Scientist: This site on a dUTP diphosphatase from an unclassified Desulfotomaculum mixes exposed backbone, hydrophobic side chains and acidic groups. How does a minibinder satisfy all three?

The target sequence is MSCNSVKINAIPLQHIVALPKYAHEDGGDAAADAFAAVIEPVDILPGETCIIPLGFKIQVPDGFMLAILARSGLAAEGIQVPNSPGVVDGNYRGEVCALLYNSLRDKVFTVSRGDRICQVALIPVFNIKWNVVNELPETSRGAGGFGSTGTDIK

The starting binder is MKYELFAEQIGPGESLYIQIDDAESPRGESVAAFQISNGRLRTIPSGGLLKELPPEDKEEVLKIALDAIRENLGEEAAEKYRDKLEELVNR

The predicted pose of the binder on its target:
């Protein structure tokens, strides 16, 4: 459905390429592609983590965060977002940036202006109020996480 | 020129991102950005205003960036990166 939109204040900076874009106009995408806002190429050496500006500032509304997510194509090439998801909340007023890690042993990854280096998604968030108890209600699953018994090793 | 500093450690050890913006710009135009990681100080080319600054403004940018390194990573790191930072500011 295309009706799940939230209007967000953004300030495009001088070096911006474009604000993040969804691939489909009808709202079927969970995340929008974000573009590297560097004015010259940036080399990320093997084993190096580099922050890459996206060229905008954002006012994230109360009760939400902007998540910065890896793109599957870059992840497959060994380029990770090591703090995935990156968290931008309502307290942050700096430039939105992506943190990229080159996990390759001996190959340089070059970020060029306008490269789609990450995705962003707006995610509702809630503070936790803990209610400490002595036991939890039983369920049909019980303690069976991580597969059927939770004790099987692949 | 008035500057706005943002500095953030982005990982363990000797890592730091520094962004210096023109505080008087309506859109907060980027003057300079630098990153320290893996023993390496580099520019992050988010804008070109630094190259156009007169020498006294470049000296202020250098001081701001060096102070940010000192405040976040300590005096030893500030001394380690002083010469390279001066090179990048004056490039």
């Amino acid at each position: 459905m295309s009706c799940n939109s939230v209007k967000i204040n953004a300030i495009p900076l001088q070096h911006i390429v474009a604000l993040p874009k969804y691939a489909h106009e009808d709202g079927g995408d969970a995340a929008a592609d974000a573009f590297a806002a560097v004015i010259e190429p940036v080399d990320i050496l093997p084993g190096e983590t580099c922050i890459i500006p996206l060229g905008f500032k954002i006012q994230v509304p109360d009760g939400f965060m902007l998540a910065i997510l890896a793109r599957s194509g870059l992840a497959a090439e060994g380029i990770q977002v090591p703090n995935s998801p990156g968290v931008v909340d309502g307290n942050y007023r700096g430039e939105v940036c992506a943190l990229l890690y080159n996990s390759l042993r001996d190959k340089v990854f070059t970020v060029s202006r306008g490269d789609r280096i990450c995705q962003v998604a707006l995610i509702p968030v809630f503070n936790i109020k803990w209610n400490v108890v002595n036991e939890l209600p039983e369920t049909s699953r019980g303690a069976g996480g991580f597969g059927s018994t939770g004790t099987d090793i692949k | 020129m008035k500057y706005e500093l943002f500095a953030e450690q982005i990982g363990p050890g000797e890592s730091l991102y520094i962004q210096i913006d023109d505080a008087e710009s309506p859109r907060g135009e980027s003057v300079a950005a630098f990153q320290i990681s893996n023993g390496r100080l580099r520019t992050i080319p988010s804008g070109g205003l630094l190259k156009e600054l007169p020498p006294e403004d470049k000296e202020e940018v250098l001081k701001i960036a060096l102070d940010a390194i000192r405040e976040n990573l300590g005096e030893e790191a500030a001394e380690k990166y002083r010469d390279k930072l001066e090179e990048l500011v004056n490039r």

Colleague: We can compare variants, each against the parent sequence, meaning the best so far. All structures and binding outcomes here are computed predictions, not measurements.

Scientist: Take F6->I + R42->Y. Binder F6 rests on target Y92, while R42 forms a salt bridge with target E48 and a hydrogen bond to the backbone of D43.

Colleague: Predicted affinity falls sharply, and the model cannot place the binder reliably. Tyrosine lacks the charge to pair with E48, a plausible cause, though the smaller side chain at 6 may contribute.

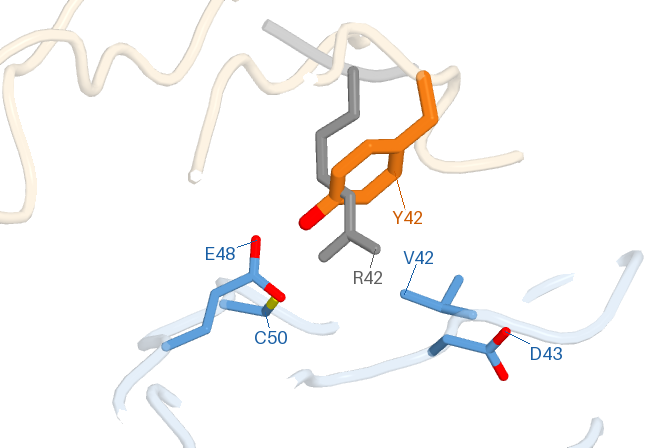
R42->Y near target V42, D43, E48 and C50, with the old side chain gray, the new one orange and target residues blue. Each close-up shows one of several predicted models, with close polar atoms joined by dashes; only those that persist from model to model count as bonds in the text.

Scientist: What about E29->L + I44->V? Binder E29 lies against target Q14, and I44 grazes C50, I51 and P53.

Colleague: This variant is far less likely to bind, by the model, and has no dependable binding mode. One loop loses a charge and another a methyl group, but those light contacts hardly explain the result.

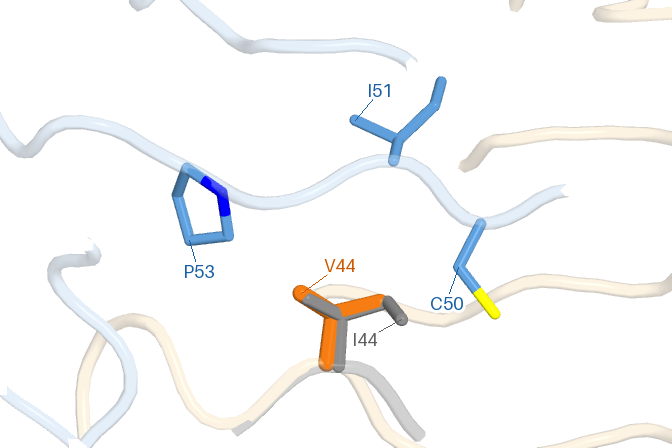
I44->V beside target C50, I51 and P53.

Scientist: And Q19->E? That strand glutamine donates a hydrogen bond to target E95.

Colleague: The modelled interface deteriorates. E19 only brushes E95, although binder R27 and G28 gain contacts with target I11 and K57. An acid now faces an acid, so repulsion is likely.

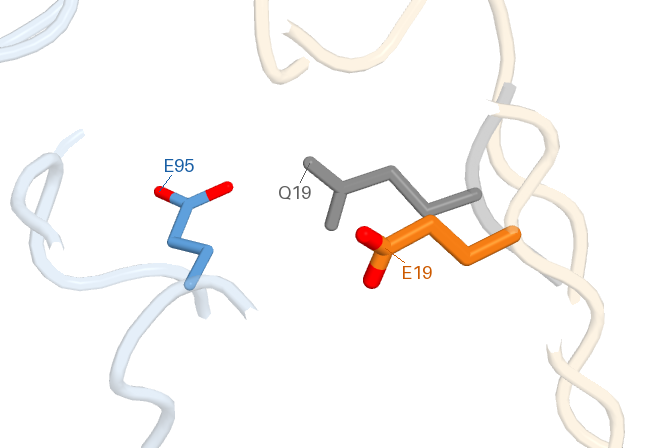
Q19->E with target E95.

Scientist: Consider E29->D + A33->K. Binder E29 touches target Q14, while A33, on the third strand, makes no lasting contact.

Colleague: Predicted affinity rises, and both changes enter the parent sequence. K33 forms a salt bridge with target E95, D29 leaves Q14, and binder R27 and G28 hydrogen-bond through their backbones to target K57. The binder's F6 and Q19 contacts disappear. The new charge pair probably helps, but neither change is tested alone.

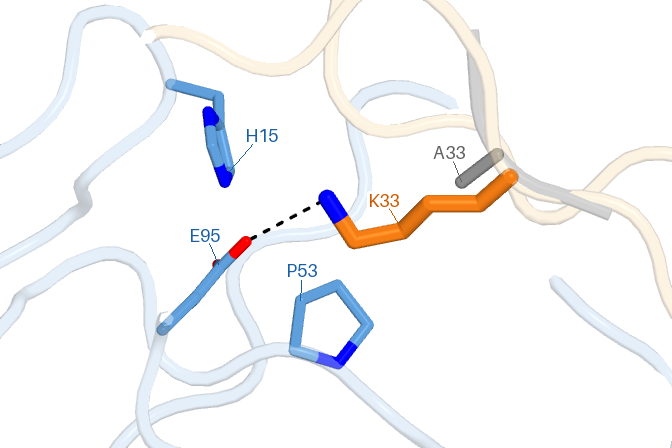
A33->K among target H15, P53 and E95.

Scientist: How does R27->N + S37->R fare? Besides its K57 bond, binder R27 leans on target I11. S37 touches and hydrogen-bonds to target E48.

Colleague: The modelled interface deteriorates badly. N27 keeps I11 but loses K57, and R37 lies on target T49 without pairing with E48. Binder I10, Q35 and N38 also lose packing, so the changes may unsettle the wider fit.

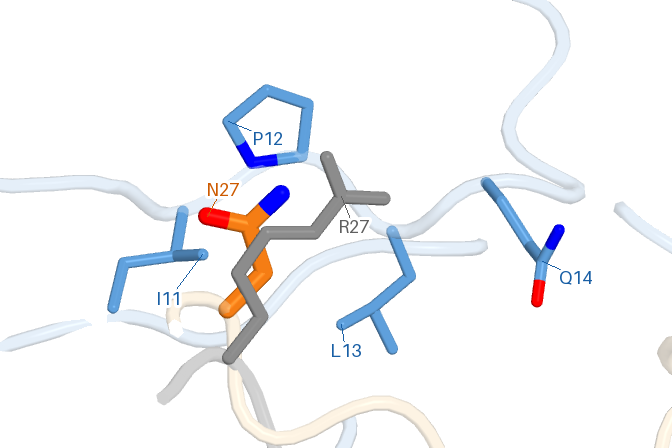
R27->N near target I11, P12, L13 and Q14.

Scientist: Then R40->F + I44->V? Binder R40 pairs with target E48, bonds to the D43 backbone and lies along L45. I44 sits against target P53.

Colleague: Binding becomes much less likely, by the model. V44 still reaches P53, but F40 holds no stable contact, and binder S37 and N38 lose interactions with E48. I suspect the missing arginine, though V44 appears in both this and an earlier poor variant.

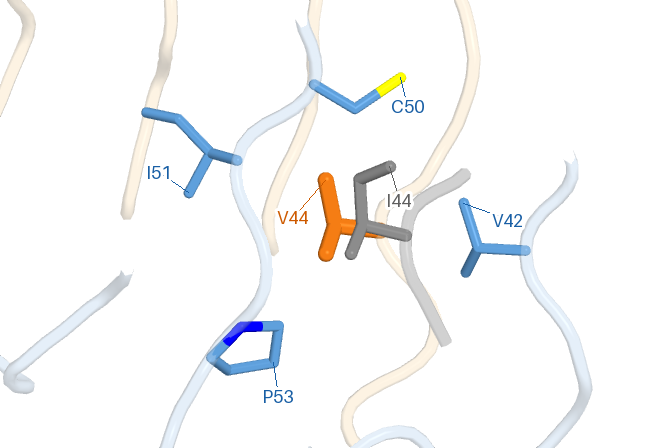
I44->V with target V42, C50, I51 and P53.

Scientist: What does S46->G do? This loop serine touches target H15 and bonds to it through its own backbone.

Colleague: Predicted affinity holds about level, so serine stays. G46 skims target H15, A37 and P53, while the binder's G47 takes over the backbone bond, which may compensate.

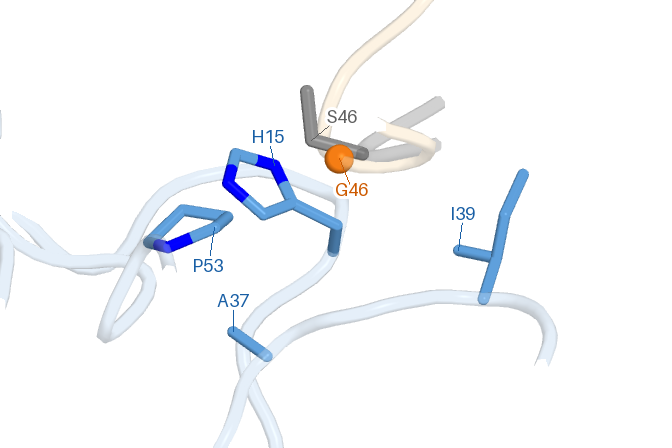
S46->G near target H15, A37, I39 and P53.

Scientist: And R40->K + R42->F? Both binder arginines engage target E48 and the D43 backbone.

Colleague: There is a steep fall in predicted affinity, with no trustworthy placement. Lysine keeps the charge but lacks arginine's flat, multi-donor tip, and phenylalanine offers neither. Together they probably dismantle this polar network.

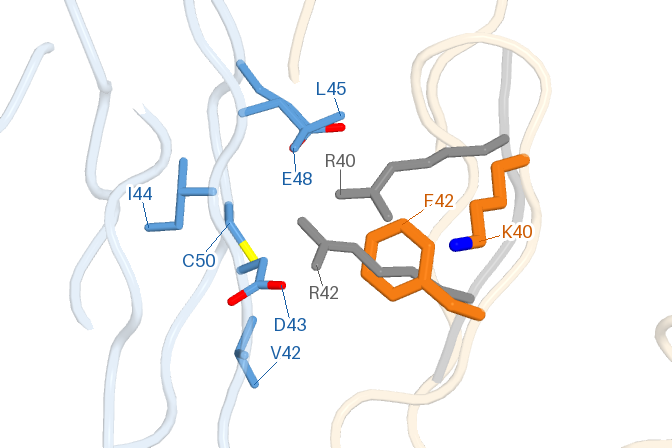
R40->K + R42->F around target D43, L45 and E48.

Scientist: What about Y17->H, where the binder's tyrosine covers target I51?

Colleague: The modelled interface is essentially unchanged, and tyrosine is kept. Histidine also covers I51, while hydrogen bonds rearrange around binder residues 35 to 38. A smaller ring apparently suffices.

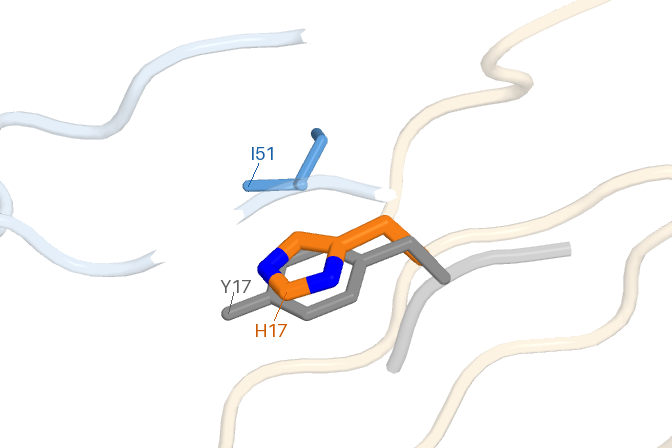
Y17->H beside target I51.

Scientist: And G48->S, at a binder loop position with no regular target contact?

Colleague: It is about as likely to bind, by the model, and glycine remains. Serine makes no lasting contact either, which presumably explains the indifference.

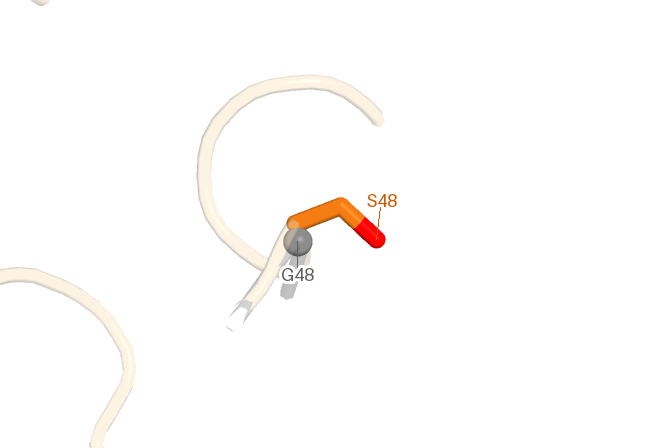
G48->S, with no target residue close enough to draw.

Scientist: Take R42->M + P45->N. Binder R42 holds target E48 and D43. P45 packs against target E40 and V42, with a backbone-to-backbone bond to I39.

Colleague: Predicted affinity falls. M42 makes only glancing contacts, and N45 touches I39 without the backbone bond. New contacts elsewhere, including a salt bridge from binder R91 to target E40, apparently cannot offset losing the arginine's charge and the proline's fit.

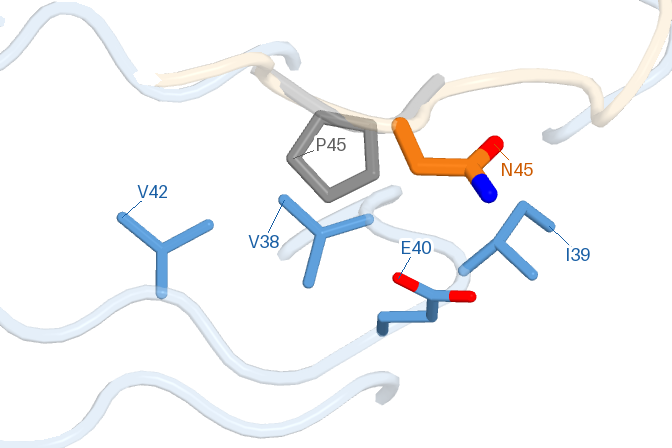
P45->N near target V38, I39, E40 and V42.

Scientist: How about K33->P + Q35->L? Binder K33 pairs with target E95. Q35 touches target C50 and hydrogen-bonds to the backbone of T49 and I51.

Colleague: The modelled interface deteriorates severely, leaving the binder's position uncertain. Proline removes a charge and can distort a strand, while leucine's side chain cannot satisfy exposed backbone. Either could be responsible.

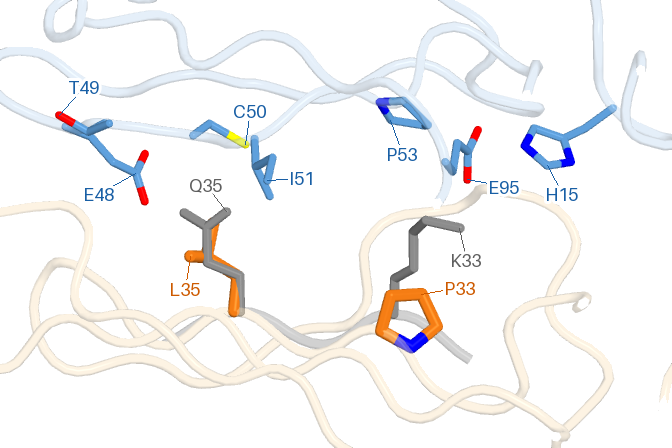
K33->P + Q35->L with target T49, C50, I51 and E95.

Scientist: What happens with S37->Y? The binder's serine touches target E48 and hydrogen-bonds to it.

Colleague: The variant is more likely to bind, by the model, and becomes the parent sequence. Y37 spreads across target E48 and T49 and hydrogen-bonds to T49. The broad ring seems to add packing while preserving a polar link, outweighing small losses at binder I10 and N38.

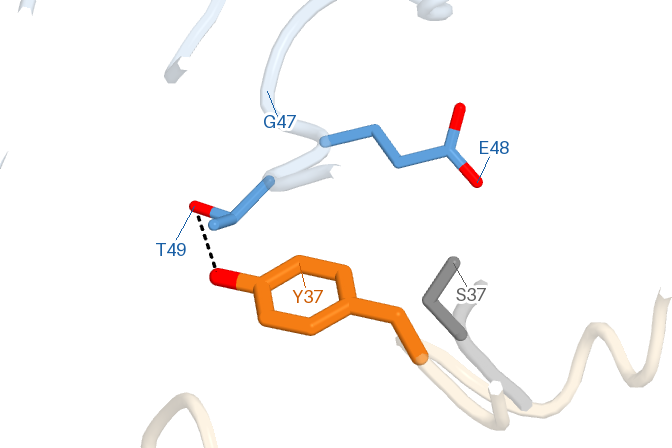
S37->Y beside target G47, E48 and T49.

Scientist: And E8->K + S46->A? Binder E8 has no persistent contact, while S46 touches and backbone-bonds to target H15.

Colleague: The modelled interface improves, and both carry forward. A46 gives up the bond but nestles against target H15 and P53, and binder K33 also reaches P53. A methyl group may suit those rings. K8 stays off the target, though its charge could matter at a distance, so the credit is unresolved.

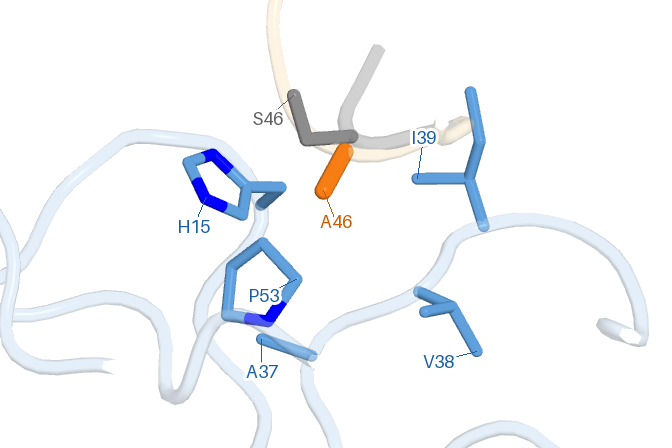
S46->A among target H15, A37, I39 and P53.

Scientist: Consider Y37->Q. The binder's tyrosine lies over target E48 and T49, hydrogen-bonding to the latter.

Colleague: Predicted affinity falls a long way. Q37 touches both residues and bonds to the T49 backbone, but binder K33, Q35 and N38 lose contacts with target P53, C50 and G47, respectively. The rigid ring may seat this strand in a way flexible glutamine cannot.

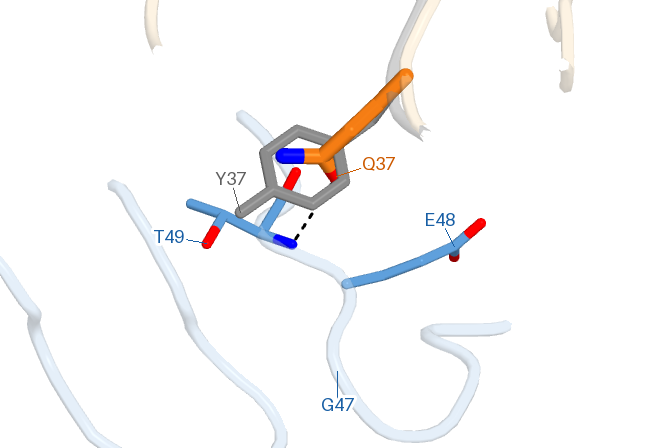
Y37->Q beside target G47, E48 and T49.

Scientist: What of A23->L + G48->N? Neither binder loop residue regularly meets the target.

Colleague: By the model, binding is less likely. L23 stays clear, N48 just brushes target I39, and binder K33 slips off target P53. These contacts say little about why, though loop shape could be involved.

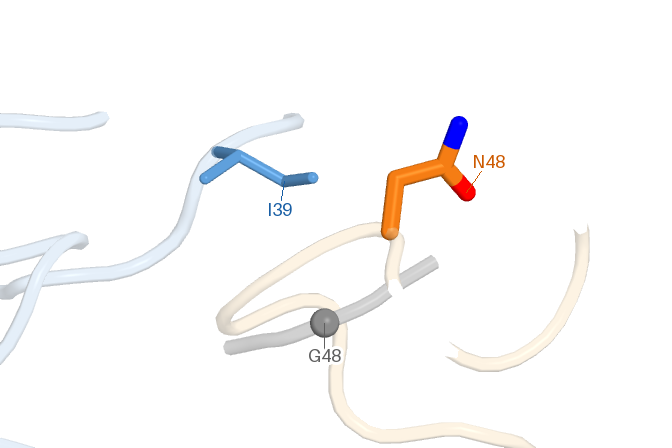
G48->N near target I39.

Scientist: And R27->Q + P45->D? Binder R27 contacts target I11 and K57. P45 rests on target E40 and V42 and bonds to the I39 backbone.

Colleague: The modelled interface deteriorates greatly. Q27 preserves both contacts. D45 keeps the backbone bond but leaves V42 and puts negative charge beside E40, while binder N38 and A46 each lose a contact. Repulsion is the likelier culprit, although Q27 is not cleared.

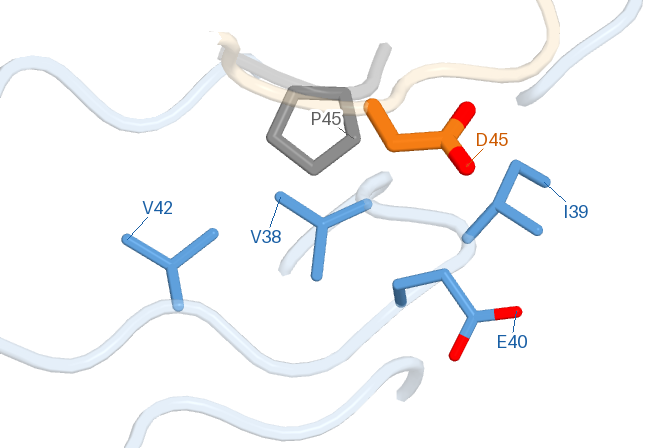
P45->D near target V38, I39, E40 and V42.

Scientist: What about R42->N + I44->L? Binder R42 links target E48 and D43, and I44 packs against target P53.

Colleague: Predicted affinity falls heavily, and no convincing complex emerges. Asparagine is neutral and probably too short to span both partners, while leucine's different branching may also disturb packing.

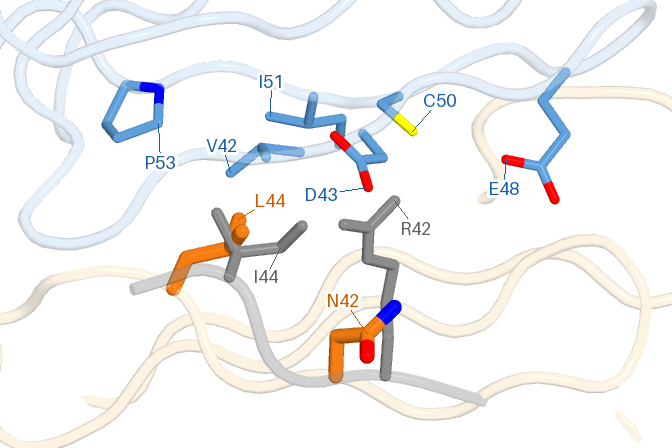
R42->N + I44->L with target D43, E48, C50 and P53.

Scientist: Which design comes out best overall?

Colleague: The one carrying E8->K + E29->D + A33->K + S37->Y + S46->A. It is far more likely to bind than the start, by the model, and its interface is confidently predicted.

Its sequence is MKYELFAKQIGPGESLYIQIDDAESPRGDSVAKFQIYNGRLRTIPAGGLLKELPPEDKEEVLKIALDAIRENLGEEAAEKYRDKLEELVNR

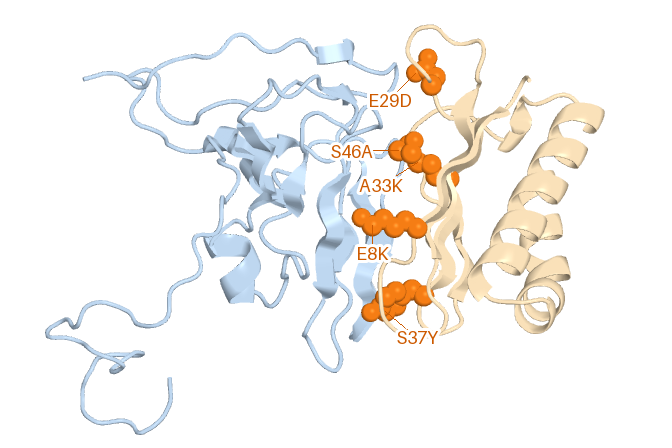
The final complex, with the target pale blue, the binder pale orange and side chains that differ from the start as orange spheres.

Scientist: So what does this target want from a binder?

Colleague: The predictions favor positive charge facing its acids: binder R40 and R42 at target E48, and K33 at E95. Along the target's exposed backbone, they favor hydrogen-bonding side chains, with Q35 at T49 and I51, N38 at G47, and R42 at D43. Tyrosine at binder 37, covering target E48 and T49, has the clearest support from single changes.

Nonpolar packing completes the modelled interface: binder P45 against target V42, I44 and A46 against P53, I10 against L99, and a tyrosine or histidine ring at 17 over I51. Binder R27 holds the edge at target I11 and K57.

The predictions argue against acids facing target E95 or E40, a flexible glutamine at binder 37, and replacing R40, R42, Q35 or P45. Those four are only ever changed alongside another residue, so their individual importance remains an inference.